# Minibinder variants against an iridovirus YHS domain protein

The target was a YHS domain-containing protein from Singapore grouper iridovirus. Its site combined aromatic side chains, mostly on loops, with a short helical surface and several charged residues.

Target sequence: MPRETRRKNNSRIMPNCWWCFGPSANSGCPVNSSELGDSRQFKMTGWFCHPRCVKAFAVLHASLDPIYKMAPTLTDLFYGERVTPAPWPYKLLDFGGDINRAAWKNLLDSEGSYKETGWTHHRAHPVHAIWDTSKLSTDA

Starting 89-residue minibinder: EDAFERILARLERSARRPSILRKLLRELRRVKGFSGIVDKMEERYEELQELLEEADEDDEEEQEELREELADLNEEMASAIRIAVAAAR

All structures and binding effects here were computed, and would need confirmation by experiment.

The starting binder engaged mainly through helices 3 and 4, which met target residues including W18, F21, W88 and F95. Each variant was built on the best design so far, called the template, and compared with it.

## R16->H

With R16->H in the binder, predicted affinity held. This loop arginine had formed a salt bridge with target D65. In a shifted pose, histidine lay against target W131 instead, perhaps an even trade. The starting design remained the template.

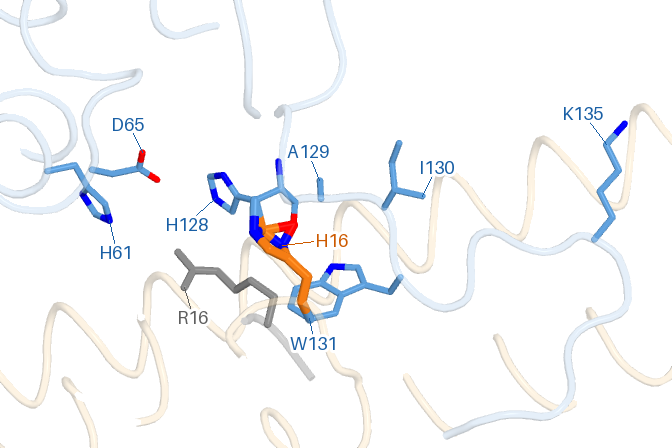
R16->H near target D65 and W131, with the old side chain gray, the new one orange and target residues blue. In every panel, a dashed line is a polar contact in that particular model; the text follows the consensus of the predictions, so the two can differ.

## E64->Y

For E64->Y, the computed verdict was neutral for binding. Neither glutamate nor tyrosine at this helix 4 position made lasting contact with the target.

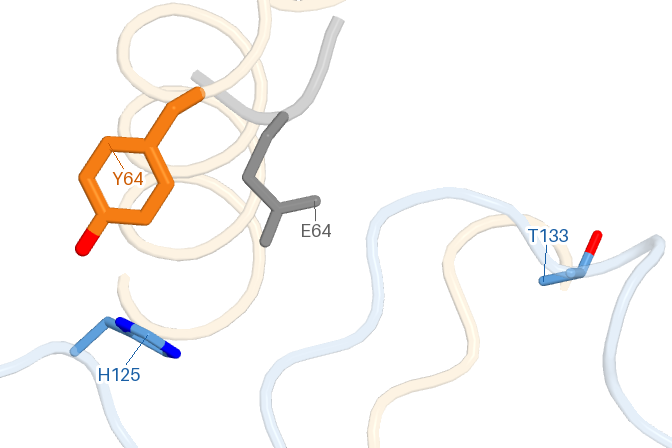
E64->Y with target H125 and T133.

## E69->D

The modelled interaction of the E69->D variant kept about the template's strength. On helix 4, glutamate had formed salt bridges with target R7 and R12. The shorter aspartate lost them as the pose moved, suggesting that they were dispensable.

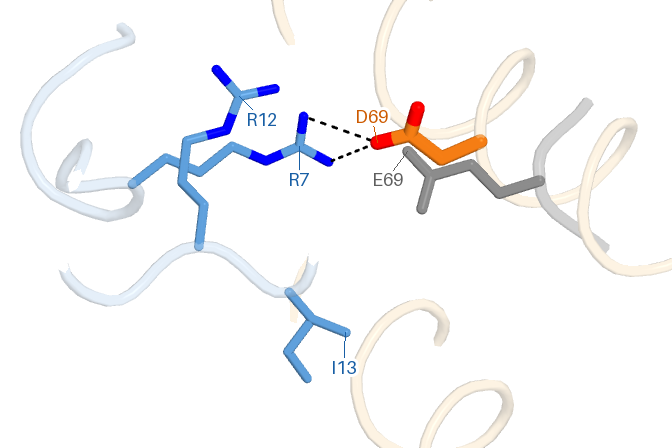
E69->D with target R7, R12 and I13.

## L51->R

L51->R left predicted binding essentially unchanged. The helix 3 leucine had grazed target R7, and arginine only brushed target I13. The pose shifted and binder E69 lost its bridge to target R7, again at no evident cost.

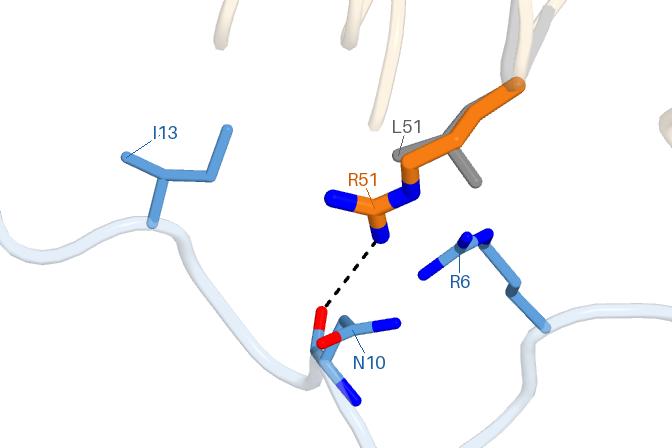
L51->R with target R6, N10 and I13, the old binder overlaid on the new pose.

## A71->D

When A71->D went into the binder, expected affinity stayed level. Alanine on helix 4 had scarcely reached target L136, and aspartate found no steady partner in the altered pose.

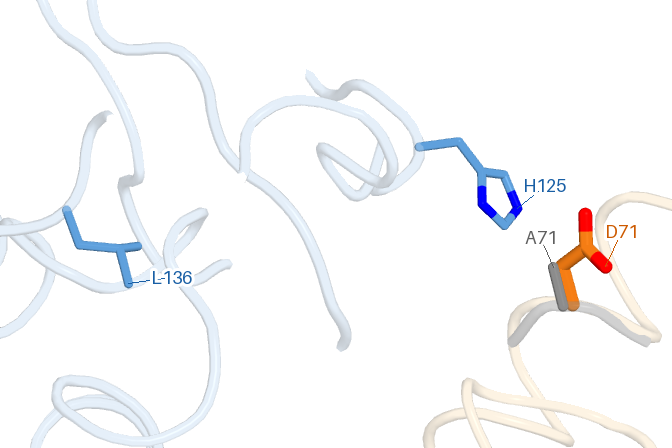
A71->D with target H125 and L136.

## D59->E

The replacement D59->E was computed to be neutral for binding. The loop aspartate had no regular target contact, and the longer glutamate merely skimmed target K8. No replacement had yet been carried forward.

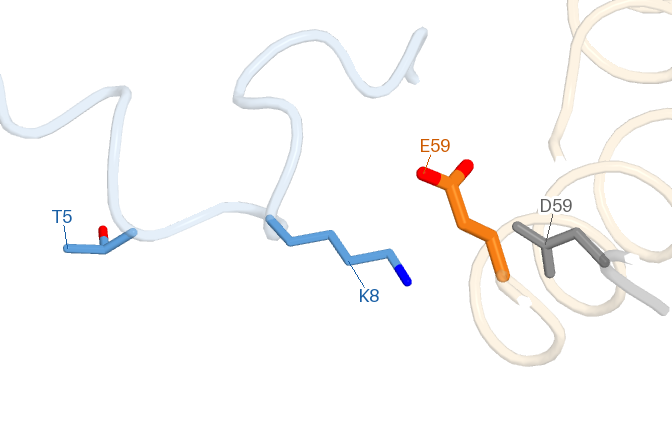
D59->E with target T5 and K8.

## R17->E + E54->Q + A71->F + S79->D

This variant's predicted interaction lost much strength against the template. No reliable pose emerged, so only the old contacts offered clues. Binder S79 had hydrogen-bonded to the backbone of target W18 and rested on target F57, a setting where a charged aspartate might be costly to bury. Binder E54 had paired with target R6, while R17 and A71 made only glancing contacts. No single replacement could be blamed.

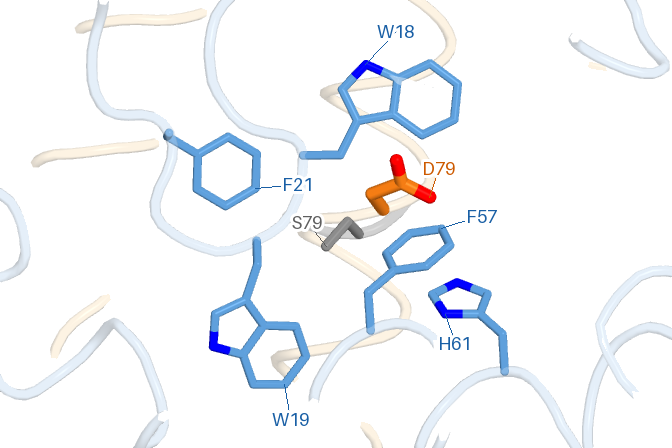
S79->D with target W18, W19 and F57.

## P18->M + E68->Q + E69->D + D72->M

Together these replacements greatly weakened predicted binding and left no trustworthy pose. Binder D72 had lain against target W18 and W47, with a hydrogen bond to W47 that methionine would replace poorly. Binder P18 had touched target D139, and E68 had no steady partner. Since E69->D alone was tolerated, the other replacements or their combination probably caused the loss.

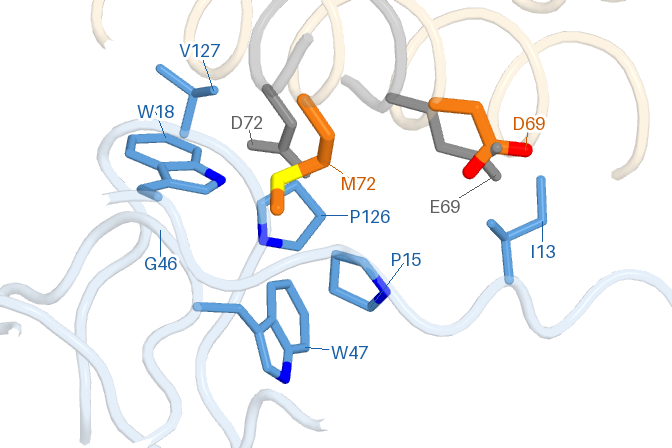
D72->M and E69->D with target I13, W18 and W47.

## E76->D

With E76->D in the binder, predicted affinity fell sharply. This helix 4 glutamate had packed against target W18 and F21, whereas the aspartate variant could not be placed with confidence. Charge was conserved, so the likely causes were aspartate's shorter reach toward the rings or its poorer fit in a helix.

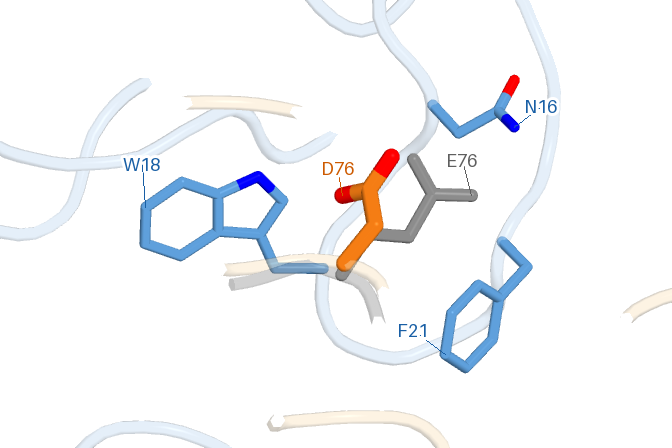
E76->D with target N16, W18 and F21.

## F34->Y + E47->Q + E69->Q + A87->M

The computed verdict on this set was strongly stabilizing for binding, and it became the template. Binder A87 had reached only target Y90, but the long, flexible methionine also covered W88 and P89. On helix 3, Y34 kept the contact with target F95 and added F21, while Q47 stayed on target I13. Binder Q69 gave up the salt bridges to target R7 and R12.

As the pose shifted, binder K32 met target F95 and G96, and binder K40 hydrogen-bonded to target N16. Binder M41 and E76 left target F21, and binder S79 lost its hydrogen bond. Broader packing on aromatic residues plausibly helped, though no replacement was tested alone.

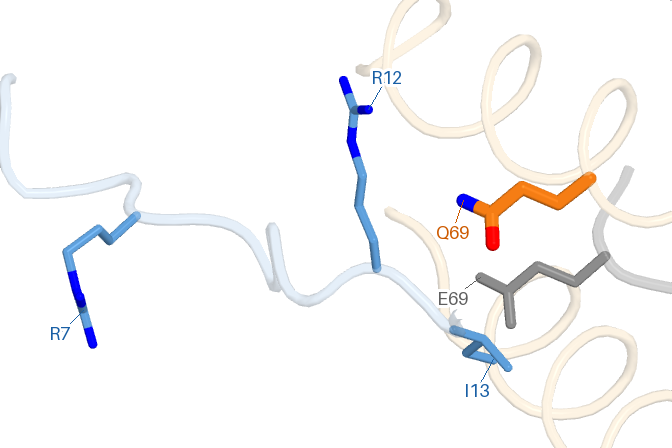
E69->Q with target R7, R12 and I13.

## G33->S

The modelled interaction of the G33->S variant was far weaker than the new template's. The loop glycine had lightly touched target D94 and F95, and serine also grazed G96. The binder moved, taking its K32 off target F95 and G96 and its Y34 off target F21, although other contacts formed. The contacts alone did not explain so large a loss. Glycine may have allowed a backbone turn that serine disfavored.

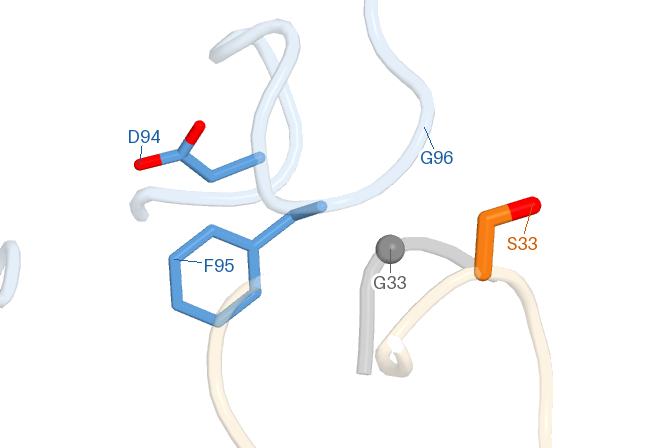
G33->S with target D94, F95 and G96.

## R17->I + E68->R + A86->K + M87->A

These replacements weakened predicted binding. Returning binder position 87 to alanine removed its packing on target W88 and P89. Binder E68 had rested on target H125, whereas arginine sat near target R12, positive beside positive. Either change could have hurt. Binder K86 kept the contact with target W88 and added L60, and position 17 stayed off the interface.

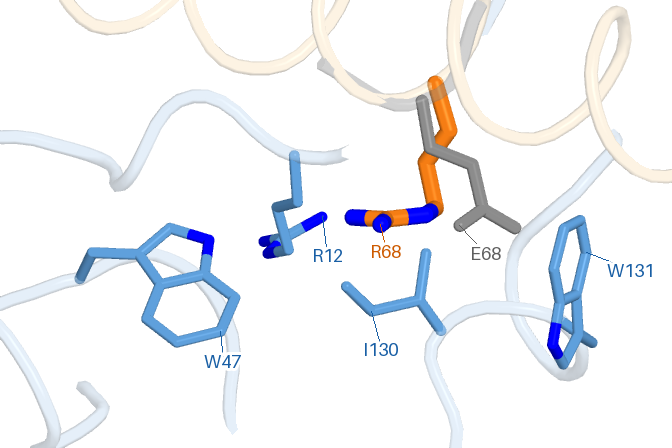
E68->R with target R12 and W47, the old binder overlaid on the new pose.

## A80->F

When A80->F went into the binder, predicted affinity rose, and this variant became the template. Alanine on helix 4 had touched only target F21, but phenylalanine spanned F21 and F95, probably filling nonpolar space beside their rings. In the adjusted pose, binder I37, M41 and D72 gained packing on target D94, F21 and W47, respectively. Binder K32 left target F95 and G96, and binder Y34 left target F21, so those contacts appeared inessential.

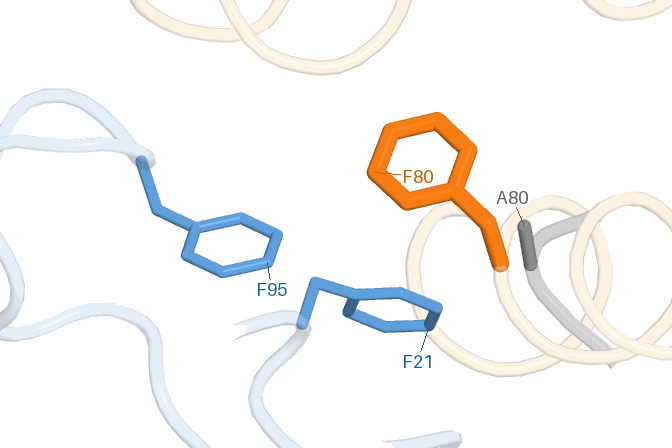
A80->F with target F21 and F95.

## Y34->S + I37->Q + D72->N + R82->K

This combination was computed to be strongly destabilizing for binding. Binder D72 had formed a salt bridge with target R12 and hydrogen bonds with W47 and H125, but neutral asparagine made only faint contacts. Binder S34 exchanged packing on target F95 for a hydrogen bond to Y90, and Q37 put a polar side chain against target F21 and F95.

Binder K82 gained a salt bridge with target D65, but lost arginine's hydrogen bond to target H61 and its packing on L60. The new polar pairings apparently could not offset the losses, whose separate costs remained unknown.

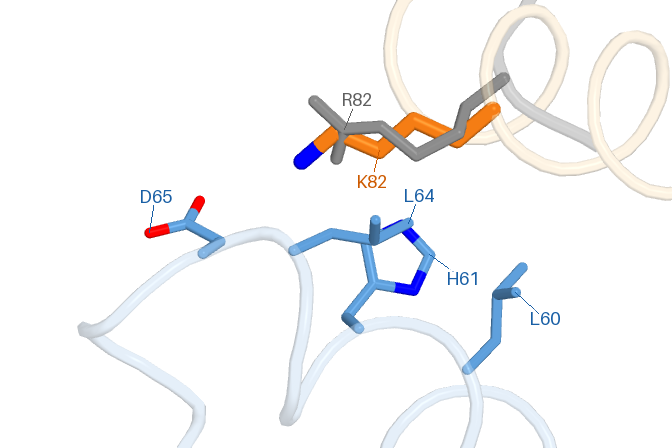
R82->K with target L60, H61, L64 and D65.

## R17->Q + A55->F + E68->Y + F80->V

This variant's predicted interaction fell far below the template's in strength. Valine at binder position 80 still met target F21 but no longer reached F95. With the pose displaced, binder I37 left target F21 and binder R82 left target L60. Binder Y68 stayed on target H125, and positions 17 and 55 remained unengaged. Losing the ring at 80 was a plausible cause, though not an isolated one.

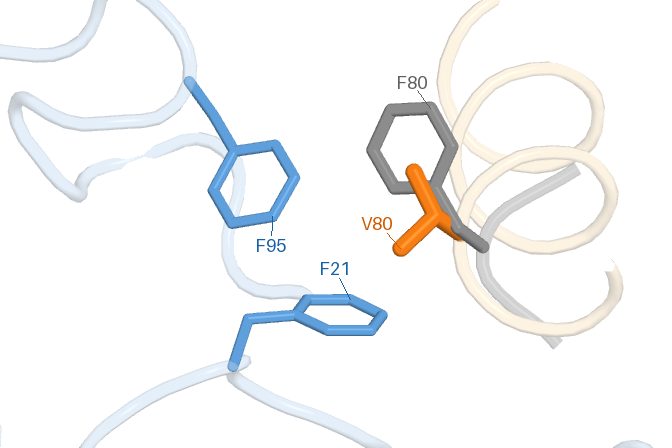
F80->V with target F21 and F95.

## K40->R

K40->R left expected binding about the same and was not kept. The helix 3 lysine had no steady partner in this template, while arginine formed a salt bridge with target D94. The cost of taking those charges out of water may have cancelled their attraction.

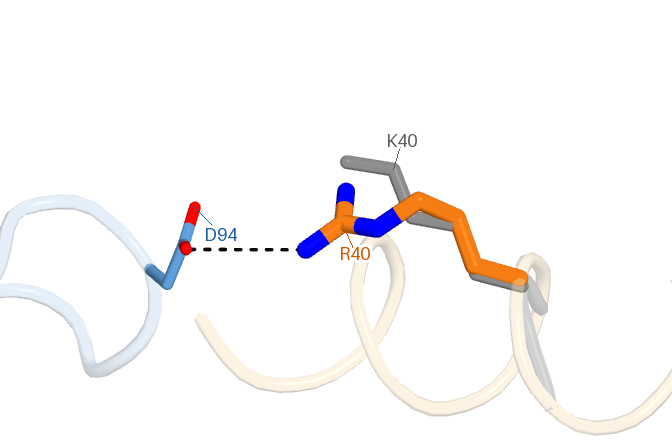
K40->R with target D94.

## R82->E

With R82->E in the binder, predicted affinity fell, and the template stood. Arginine had stretched across target L60, H61 and L64 and hydrogen-bonded to H61. Glutamate kept a hydrogen bond to H61 but lost the packing as the pose shifted. Arginine's length probably mattered, and a negative charge may also have been unwelcome near target D65.

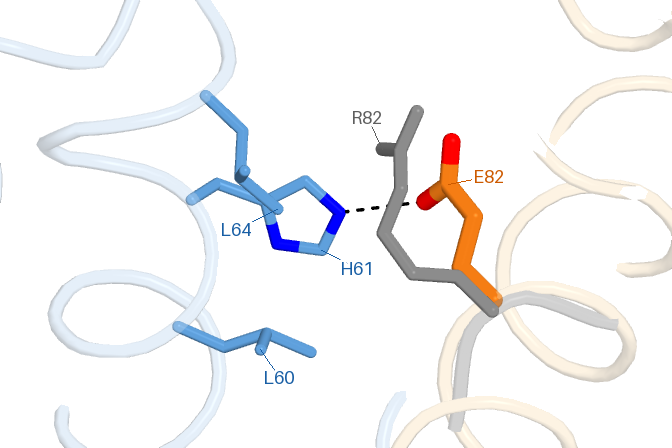
R82->E with target L60, H61 and L64.

## F34->Y + E47->Q + E69->Q + A80->F + A87->M together

The best design overall carried these five replacements. Its predicted binding was far better than that of the starting design, and its interface was modelled with confidence.

Final sequence: EDAFERILARLERSARRPSILRKLLRELRRVKGYSGIVDKMEERYEQLQELLEEADEDDEEEQEELREQLADLNEEMASFIRIAVAMAR

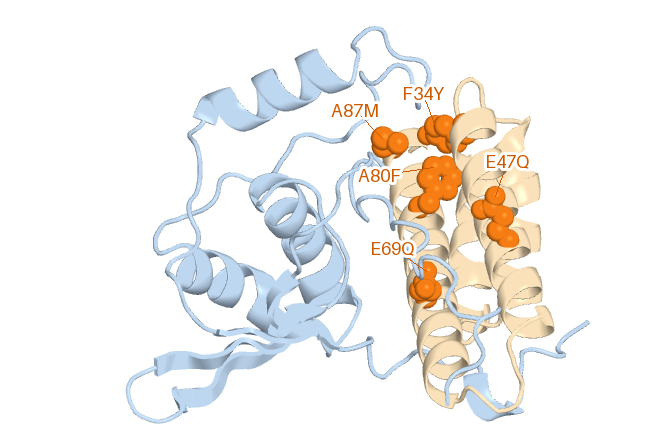
The final complex, with the target pale blue, the binder pale orange and side chains that differ from the start as orange spheres.

## What the target wanted from a binder

The predictions favored large nonpolar side chains on binder helix 4, facing the target's aromatic loops. Binder F80 spanned target F21 and F95, binder I83 met target W19, F21, W88 and P89, and binder M87 covered target W88, P89, Y90 and F95. From helix 3, Y34, I37 and M41 extended this patch. Only the gain from F80 was shown by a single replacement.

Around that core, the models preferred a binder with glycine at 33, glutamate at 76 against target W18 and F21, and a long arginine at 82 along the target's helical surface. Aspartate at 72 and a small hydrogen-bonding serine at 79 also looked worth keeping, although that evidence came from combined replacements.

The predictions argued against shortening E76, adding a side chain at 33 or reversing the charge at 82. Less directly, they disfavored shrinking 80 or 87, putting polar groups into the nonpolar patch, and placing a positive charge beside target R12. Gaining or losing a peripheral salt bridge, by itself, did little to predicted affinity.